# A nanobody against the UPF0145 protein FA014_13225

The surface that this nanobody covered was a patch of beta strands, the end of a helix with its adjoining loop, and a stretch of the chain near the C-terminus. It belonged to the UPF0145 protein FA014_13225, and it mixed hydrophobic side chains with polar and charged ones. Every structure and outcome here came from computer modelling, and none was checked at the bench.

Target sequence: MIVVTSNEIPGYRIQAVLGEVMGLTVRSTNIGANFTAGFRSIGGGEIPEYTKIMYESRHEVMRRMTEEAAQRGANAIVAMRFDTDSIGQFSEVCAYGTAVIAEPIPGGEPGATGQSAQIAAQQPGR

Starting nanobody: QVKLEESGGGLVQAGGSLRLSCAASERTSSMKAMAWFRQAPGAEREFVAVIIWRSGFTYYADSVKGRFTISRDNAKVTVYLQMNNLKREDTAVYFCAVYVRQGKDVGPESFDYWGQGTQVTVSS

This is the structural model for those sequences.
């Protein structure tokens, strides 16, 4: 699954638009108060445990979003965004984008890239 | 308006092969893609394979890659699905679908026209 934050994919033509897709998770923000309080009293900086949880949440919502796109017959997602919010003691992490069918442009055609030409040449029976 | 007519479904033993056909009622220059979807009992409809009409570019769901082949006959406006090495989990109603080139930048969440489906049953 190709996932981009741009509206287009260089070297590809968007042949179909299959609508918005999203992945969403909600989690408790209540990580042990004693650990957090102790870290703040040392004067801040990165909290590796929080960083890990945020990375894991982003990977999970991307996985859920790409599953929805695949079920619709998409091979790409454009204009992908993350969004996060707080709902009391919970946090929401969301990924969303537009599911599309993107066709690689063959070599020798306008807009082709080296990568798109190589991928297009790998099509069975083409 | 495009009508789709599927055929070729039936009962087949595991490891066997089956070829589905889907004929469109008329040619249209706005046709972009034809696809196969399937729906097992109690499951959501899932994508199987797609072919871009003009270019012949194909794409497959991971679960069928290497076993299924989508192809087309431009003159007959017909798409085929050759299904080889069939497994029990391939048992489903198979639907043909068409995506039409339209002036809509924000289209529906799915393909525009659908067939009624043809049953494929794989026995062990």
């Amino acid at each position: 699954m190709i996932v981009v934050t741009s509206n287009e994919i260089p070297g590809y033509r968007i042949q179909a638009v299959l609508g918005e897709v999203m992945g969403l998770t909600v989690r408790s923000t209540n990580i042990g108060a004693n650990f957090t309080a102790g870290f703040r009293s040392i004067g801040g900086g990165e909290i590796p445990e929080y960083t890990k949880i945020m990375y894991e949440s982003r990977h999970e919502v991307m996985r859920r979003m790409t599953e929805e796109a695949a079920q619709r017959g998409a091979n790409a997602i454009v204009a992908m965004r993350f969004d996060t919010d707080s709902i009391g003691q919970f946090s929401e992490v969301c990924a969303y984008g537009t599911a599309v069918i993107a066709e690689p442009i063959p070599g020798g055609e306008p807009g082709a890239t080296g990568q798109s030409a190589q991928i297009a040449a790998q099509q069975p029976g083409r | 308006q495009v009508k789709l007519e599927e055929s070729g479904g039936g009962l087949v033993q595991a490891g066997g092969s089956l070829r589905l056909s889907c004929a469109a009622s008329e040619r249209t220059s706005s046709m972009k893609a034809m696809a196969w979807f399937r729906q097992a009992p109690g499951a959501e409809r899932e994508f199987v394979a797609v072919i871009i009409w003009r270019s012949g570019f194909t794409y497959y769901a991971d679960s069928v890659k290497g076993r299924f082949t989508i192809s087309r006959d431009n003159a007959k406006v017909t798409v085929y699905l050759q299904m080889n090495n069939l497994k029990r989990e391939d048992t489903a109603v198979y639907f043909c679908a068409v995506y039409v080139r339209q002036g809509k930048d924000v289209g529906p969440e799915s393909f525009d026209y659908w067939g009624q489906g043809t049953q494929v049953t794989v026995s062990s």

Residues were numbered sequentially along each chain, without an antibody numbering scheme. Each round made one substitution in the working design, meaning the best design up to that point, and was judged against it.

## Round 1: S55V

S55V, in CDR2, was predicted to impair binding severely. The binder's Ser55 had formed a hydrogen bond with the target's Glu103, and with valine the complex could no longer be modelled reliably. Valine has no hydroxyl to offer a carboxylate, so the loss of that bond was a likely cause. Serine stayed.

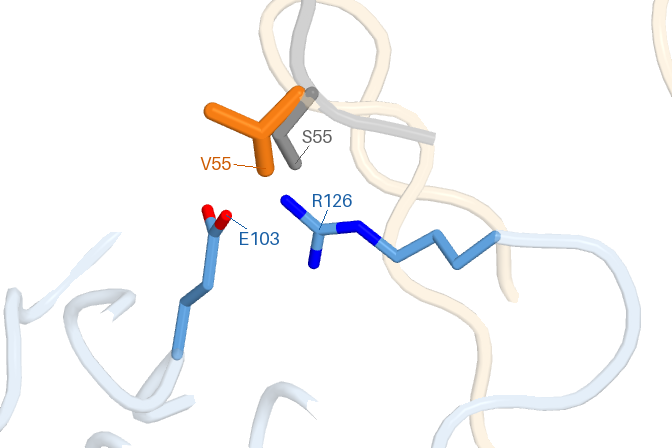
S55V overlaid on the earlier pose near Glu103 and Arg126, with the old side chain in gray, the new one in orange and target residues in blue. Here and below, any dashes link polar atoms that lie close in one sampled model; only those that persist from model to model count as bonds in the text.

## Round 2: F57P

Predicted binding fell sharply with F57P, also in CDR2. The ring of the binder's Phe57 had lain against the target's Glu103, Pro104 and Gln123, bridging a strand and the C-terminal stretch. The proline variant found no convincing position. Proline both removes the ring and constrains the backbone, and either could have been responsible.

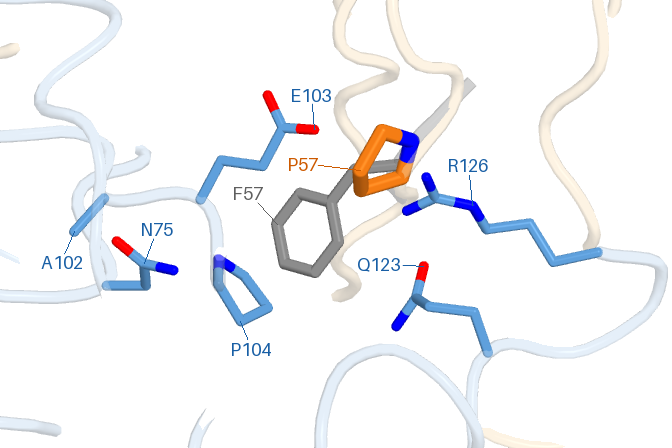
F57P overlaid on the earlier pose, with target residues including Glu103, Pro104 and Gln123.

## Round 3: Y59T

Y59T was predicted to leave binding about where it was. In CDR2, the binder's Tyr59 had rested against the target's Ala74 and Asn75, whereas the shorter threonine reached only Asn75. Elsewhere, the binder's Phe47 picked up the target's Arg72, and its Val50 met the target's Ile101. Those gains may have offset the loss, but the working design kept tyrosine.

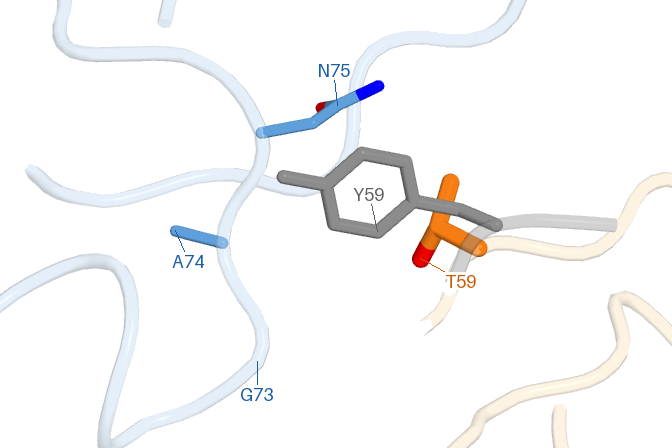
Y59T beside the target's Gly73, Ala74 and Asn75.

## Round 4: I52R

A large drop in predicted binding followed I52R. The binder's Ile52, in CDR2, had sat against the target's Gln15 and Glu103. Arginine might in principle pair with that glutamate, yet no trustworthy complex emerged. The position probably had too little room for so long a side chain.

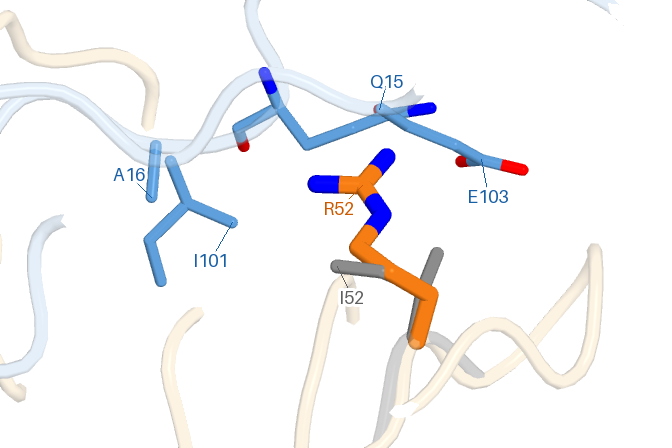
I52R overlaid on the earlier pose, among the target's Gln15, Ala16, Ile101 and Glu103.

## Round 5: P108L

P108L, in CDR3, was predicted to diminish binding greatly. Neither proline nor leucine made a consistent contact with the target, but the nanobody shifted, and its Phe111 lost touch with the target's Leu18. Proline restricts the backbone, so it may have held the loop in a shape that presented Phe111. It was retained.

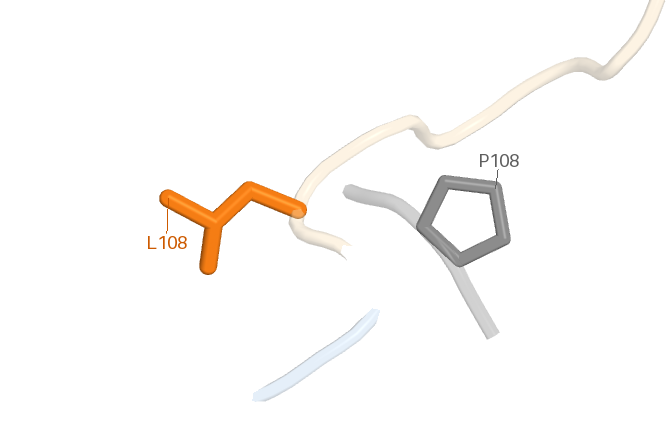
P108L with the old binder overlaid on the new pose, and no target residue near enough to be drawn.

## Round 6: E109T

E109T made little difference to predicted binding. The binder's Glu109, in CDR3, had leaned against the target's Arg72, while threonine made no lasting contact. Although the opposite charges looked well matched, that contact apparently contributed little. The working design was unchanged.

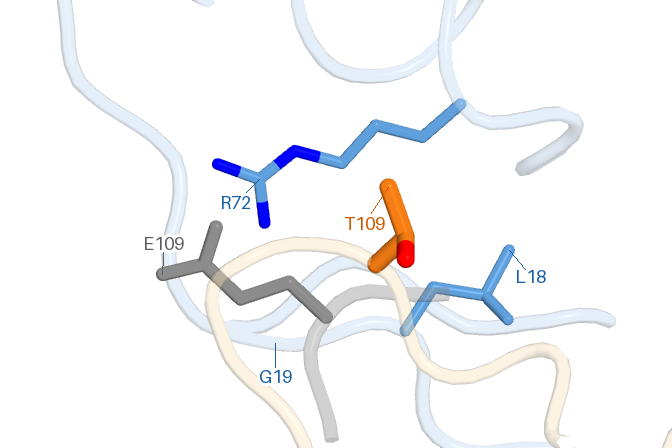
E109T near the target's Leu18, Gly19 and Arg72.

## Round 7: I52F

With I52F, binding was predicted to suffer badly. Where the binder's isoleucine had fitted against the target's Gln15 and Glu103, phenylalanine left the docking uncertain. A charged chain and a hydrophobic ring had now fared alike here, which suggested that size and shape were the constraint.

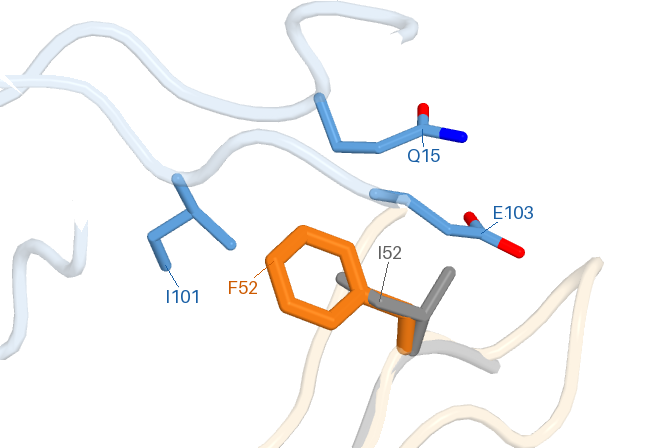
I52F overlaid on the earlier pose, beside the target's Gln15, Ile101 and Glu103.

## Round 8: Y99D

Y99D was predicted to impair binding heavily. The binder's Tyr99, in CDR3, had covered the target's Ala16 and Leu18 while hydrogen bonding to the backbone of Val17. With aspartate, no dependable arrangement was found. A short, charged side chain presumably could neither cover that hydrophobic strand surface nor reproduce the bond, and tyrosine remained.

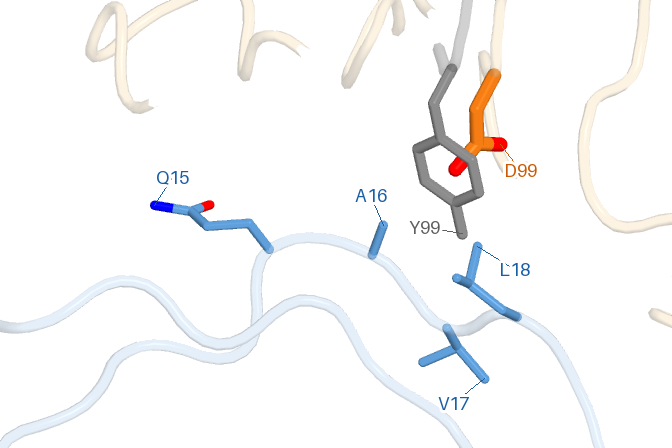
Y99D along the target strand from Gln15 to Leu18.

## Round 9: Y59M

The models predicted that Y59M would diminish binding drastically. The binder's tyrosine had contacted the target's Ala74 and Asn75, and methionine gave no credible complex. Loss of the ring alone could not account for this, because threonine had been tolerated. Methionine's flexibility might have played a part, but the contacts left the question open.

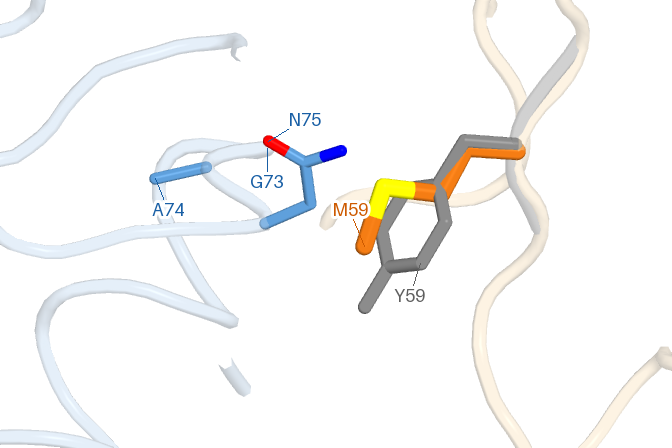
Y59M overlaid on the earlier pose, by the target's Gly73, Ala74 and Asn75.

## Round 10: Y59W

Y59W was predicted to improve binding. Tryptophan kept the contact with the target's Asn75 and gave up Ala74, while the binder's Phe47 and Val50 gained the target's Arg72 and Ile101, respectively. Threonine had produced the same pattern with no benefit, so these contacts did not explain the gain. Perhaps the broad, rigid indole covered Asn75 more fully. Y59W entered the working design.

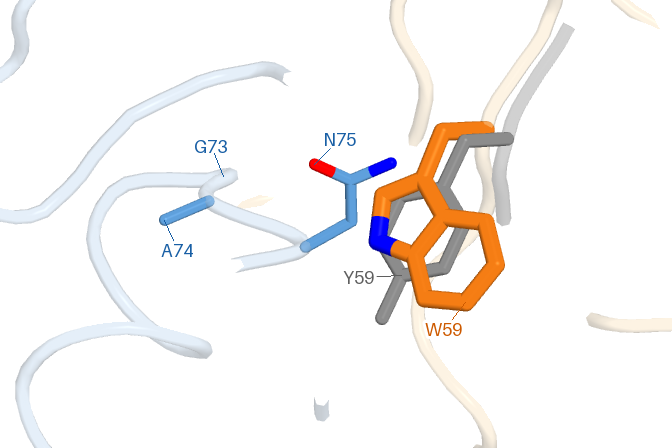
Y59W next to the target's Gly73, Ala74 and Asn75.

## Round 11: F111V

F111V, in CDR3, brought a steep decline in predicted binding. The binder's Phe111 had pressed against the target's Leu18, and the valine variant could not be placed with any certainty. Valine is hydrophobic too, but was probably too short to reach the leucine. This echoed round 5, where the same contact had disappeared.

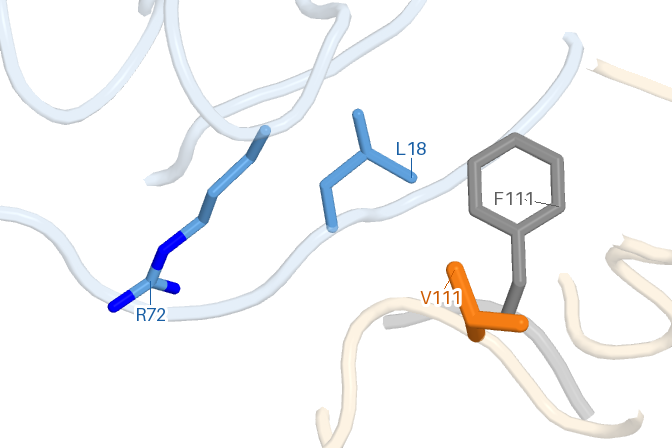
F111V near the target's Leu18 and Arg72.

## Round 12: S55D

S55D was predicted to impair binding profoundly. The hydrogen bond from the binder's serine to the target's Glu103 gave way to a complex with no reliable orientation. Aspartate would set one negative charge beside another. Taken with valine, this suggested that the position needed a small hydrogen-bond donor, and that polarity alone was insufficient.

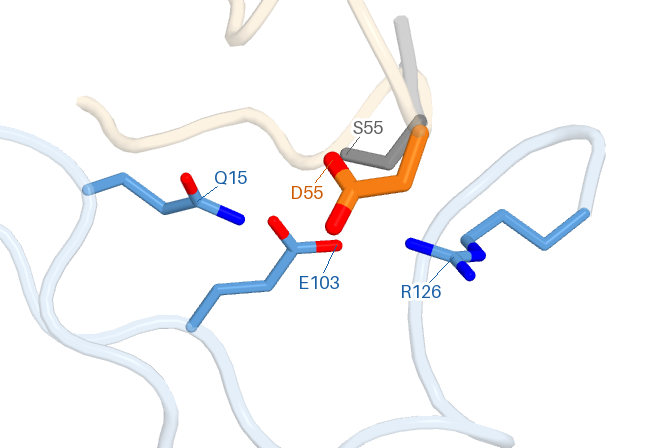
S55D overlaid on the earlier pose, with the target's Gln15, Glu103 and Arg126.

## Round 13: S110D

S110D was predicted to diminish binding, though less dramatically than the previous substitution. In the working design, the binder's Ser110 in CDR3 had touched the target's Leu18, and aspartate did not maintain that contact. A carboxylate is costly to strip of water, which plausibly made it a poor neighbor for leucine. Serine was kept.

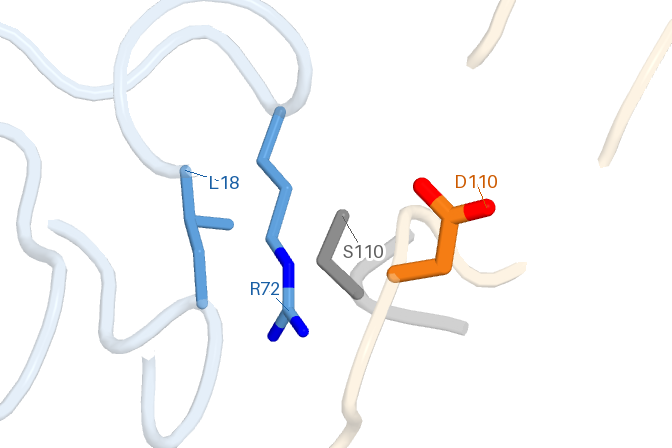
S110D near the target's Leu18 and Arg72.

## Round 14: Y99K

Y99K was expected to impair binding by a wide margin. The binder's tyrosine had engaged the target's Ala16, Val17 and Leu18, but lysine produced no well-defined complex. Since either charge was poorly tolerated here, the likely requirement was tyrosine's combination of a flat ring and a hydroxyl placed at the strand's backbone.

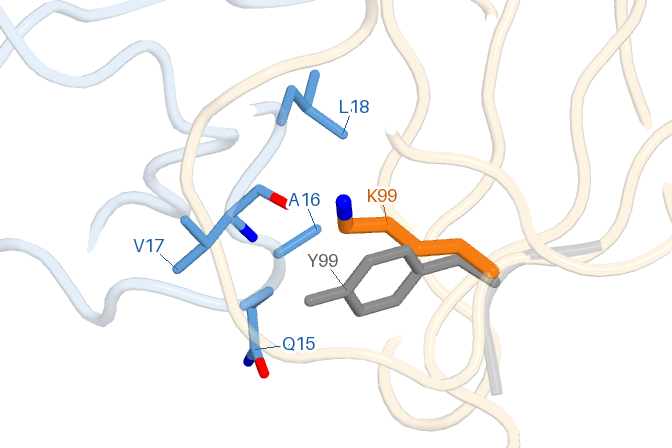
Y99K overlaid on the earlier pose, along the target's Gln15, Ala16, Val17 and Leu18.

## Round 15: K32N

Predicted binding held roughly steady with K32N, in CDR1. The binder's Lys32 had hydrogen bonded to the target's Gln15 in the starting design, but by now it only grazed that residue. Asparagine formed a hydrogen bond to the Gln15 backbone, while the binder's Phe47 lost the target's Arg72. The new bond brought no evident net benefit, and the substitution was not adopted.

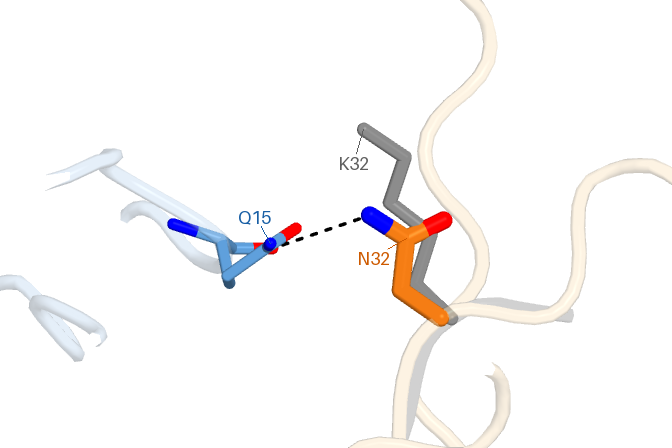
K32N beside the target's Gln15.

## Round 16: K32V

K32V was predicted to boost binding. In place of lysine's glancing touch, valine nestled against the target's Gln15. The binder's Phe47 again lost the target's Arg72, so that loss did not distinguish valine from asparagine. A compact nonpolar group may simply have suited the glutamine's surface better than a long charged chain or a polar amide. K32V joined Y59W in the working design.

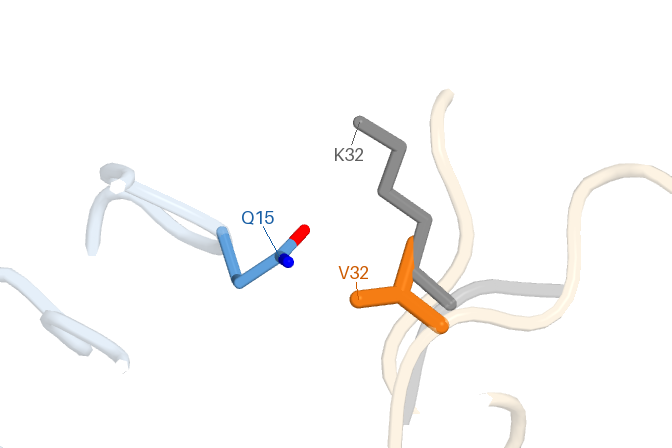
K32V beside the target's Gln15.

## Round 17: T58Q

T58Q left predicted binding essentially unchanged. The binder's Thr58, in CDR2, had hydrogen bonded to the target's Gln123 through both backbone and side chain. Glutamine preserved the backbone bond and traded the other for contact with the target's Pro124. The exchange appeared about even, and threonine stayed.

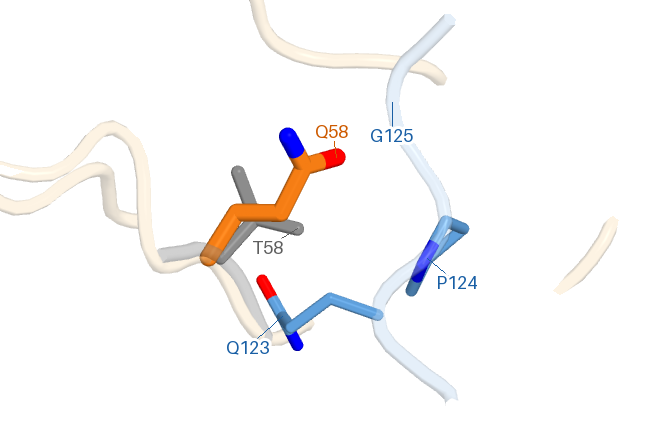
T58Q alongside the target's Gln123, Pro124 and Gly125.

## Round 18: I52F

I52F, now made alongside K32V and Y59W, was again predicted to impair binding severely. The binder's Ile52 had been resting against the target's Gln15, and phenylalanine once more left the complex unresolved. The intervening substitutions had apparently made no room for a ring, so isoleucine remained.

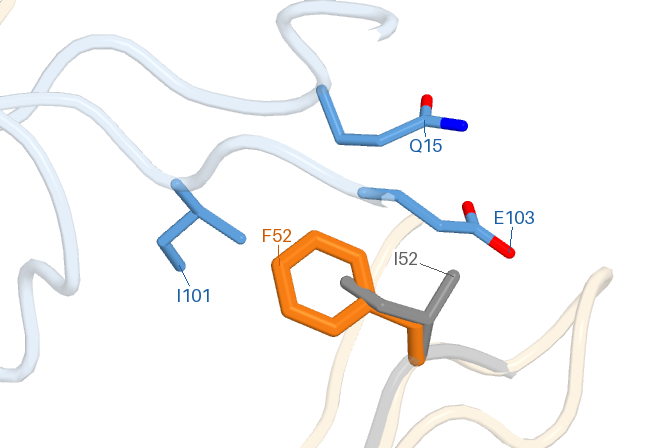
I52F overlaid on the preceding design's pose, near the target's Gln15, Ile101 and Glu103.

## The resulting design

The best design overall carried K32V/Y59W. It was predicted to bind far better than the starting nanobody, although its modelled interface reached only moderate confidence.

Final sequence: QVKLEESGGGLVQAGGSLRLSCAASERTSSMVAMAWFRQAPGAEREFVAVIIWRSGFTWYADSVKGRFTISRDNAKVTVYLQMNNLKREDTAVYFCAVYVRQGKDVGPESFDYWGQGTQVTVSS

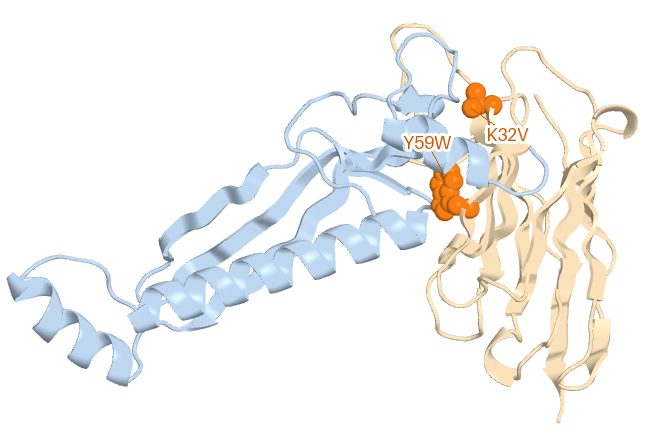
The whole final complex, with the target in pale blue, the binder in pale orange and the K32V/Y59W side chains as orange spheres.

## What this target wanted from a binder

Along the target strand from Ala16 to Leu18, the predictions favored aromatic cover from CDR3. The binder's Tyr99 supplied a ring and a hydrogen bond to the target's backbone, and its Phe111 met the target's Leu18, probably helped by the loop shape around binder Pro108.

Around the target's Gln15, they favored compact aliphatic side chains, the binder's Val32 and Ile52. At the target's Glu103, they favored a small hydrogen-bond donor, binder Ser55, with the ring of binder Phe57 reaching across to the target's Pro104 and Gln123. Against the target's Asn75, tryptophan was the best residue tried at binder position 59. The framework's Phe37 and Phe47 contacted the end of the target helix but were never varied, while binder positions 58 and 109 each tolerated a change.

The predictions argued against charge at binder position 99, aspartate at 55 or 110, valine at 55 or 111, bulk at 52, proline at 57, methionine at 59, and leucine in place of Pro108. Overall, they favored close-fitting, uncharged side chains, with hydrogen bonds kept to the target's Glu103 and the backbone of its Val17.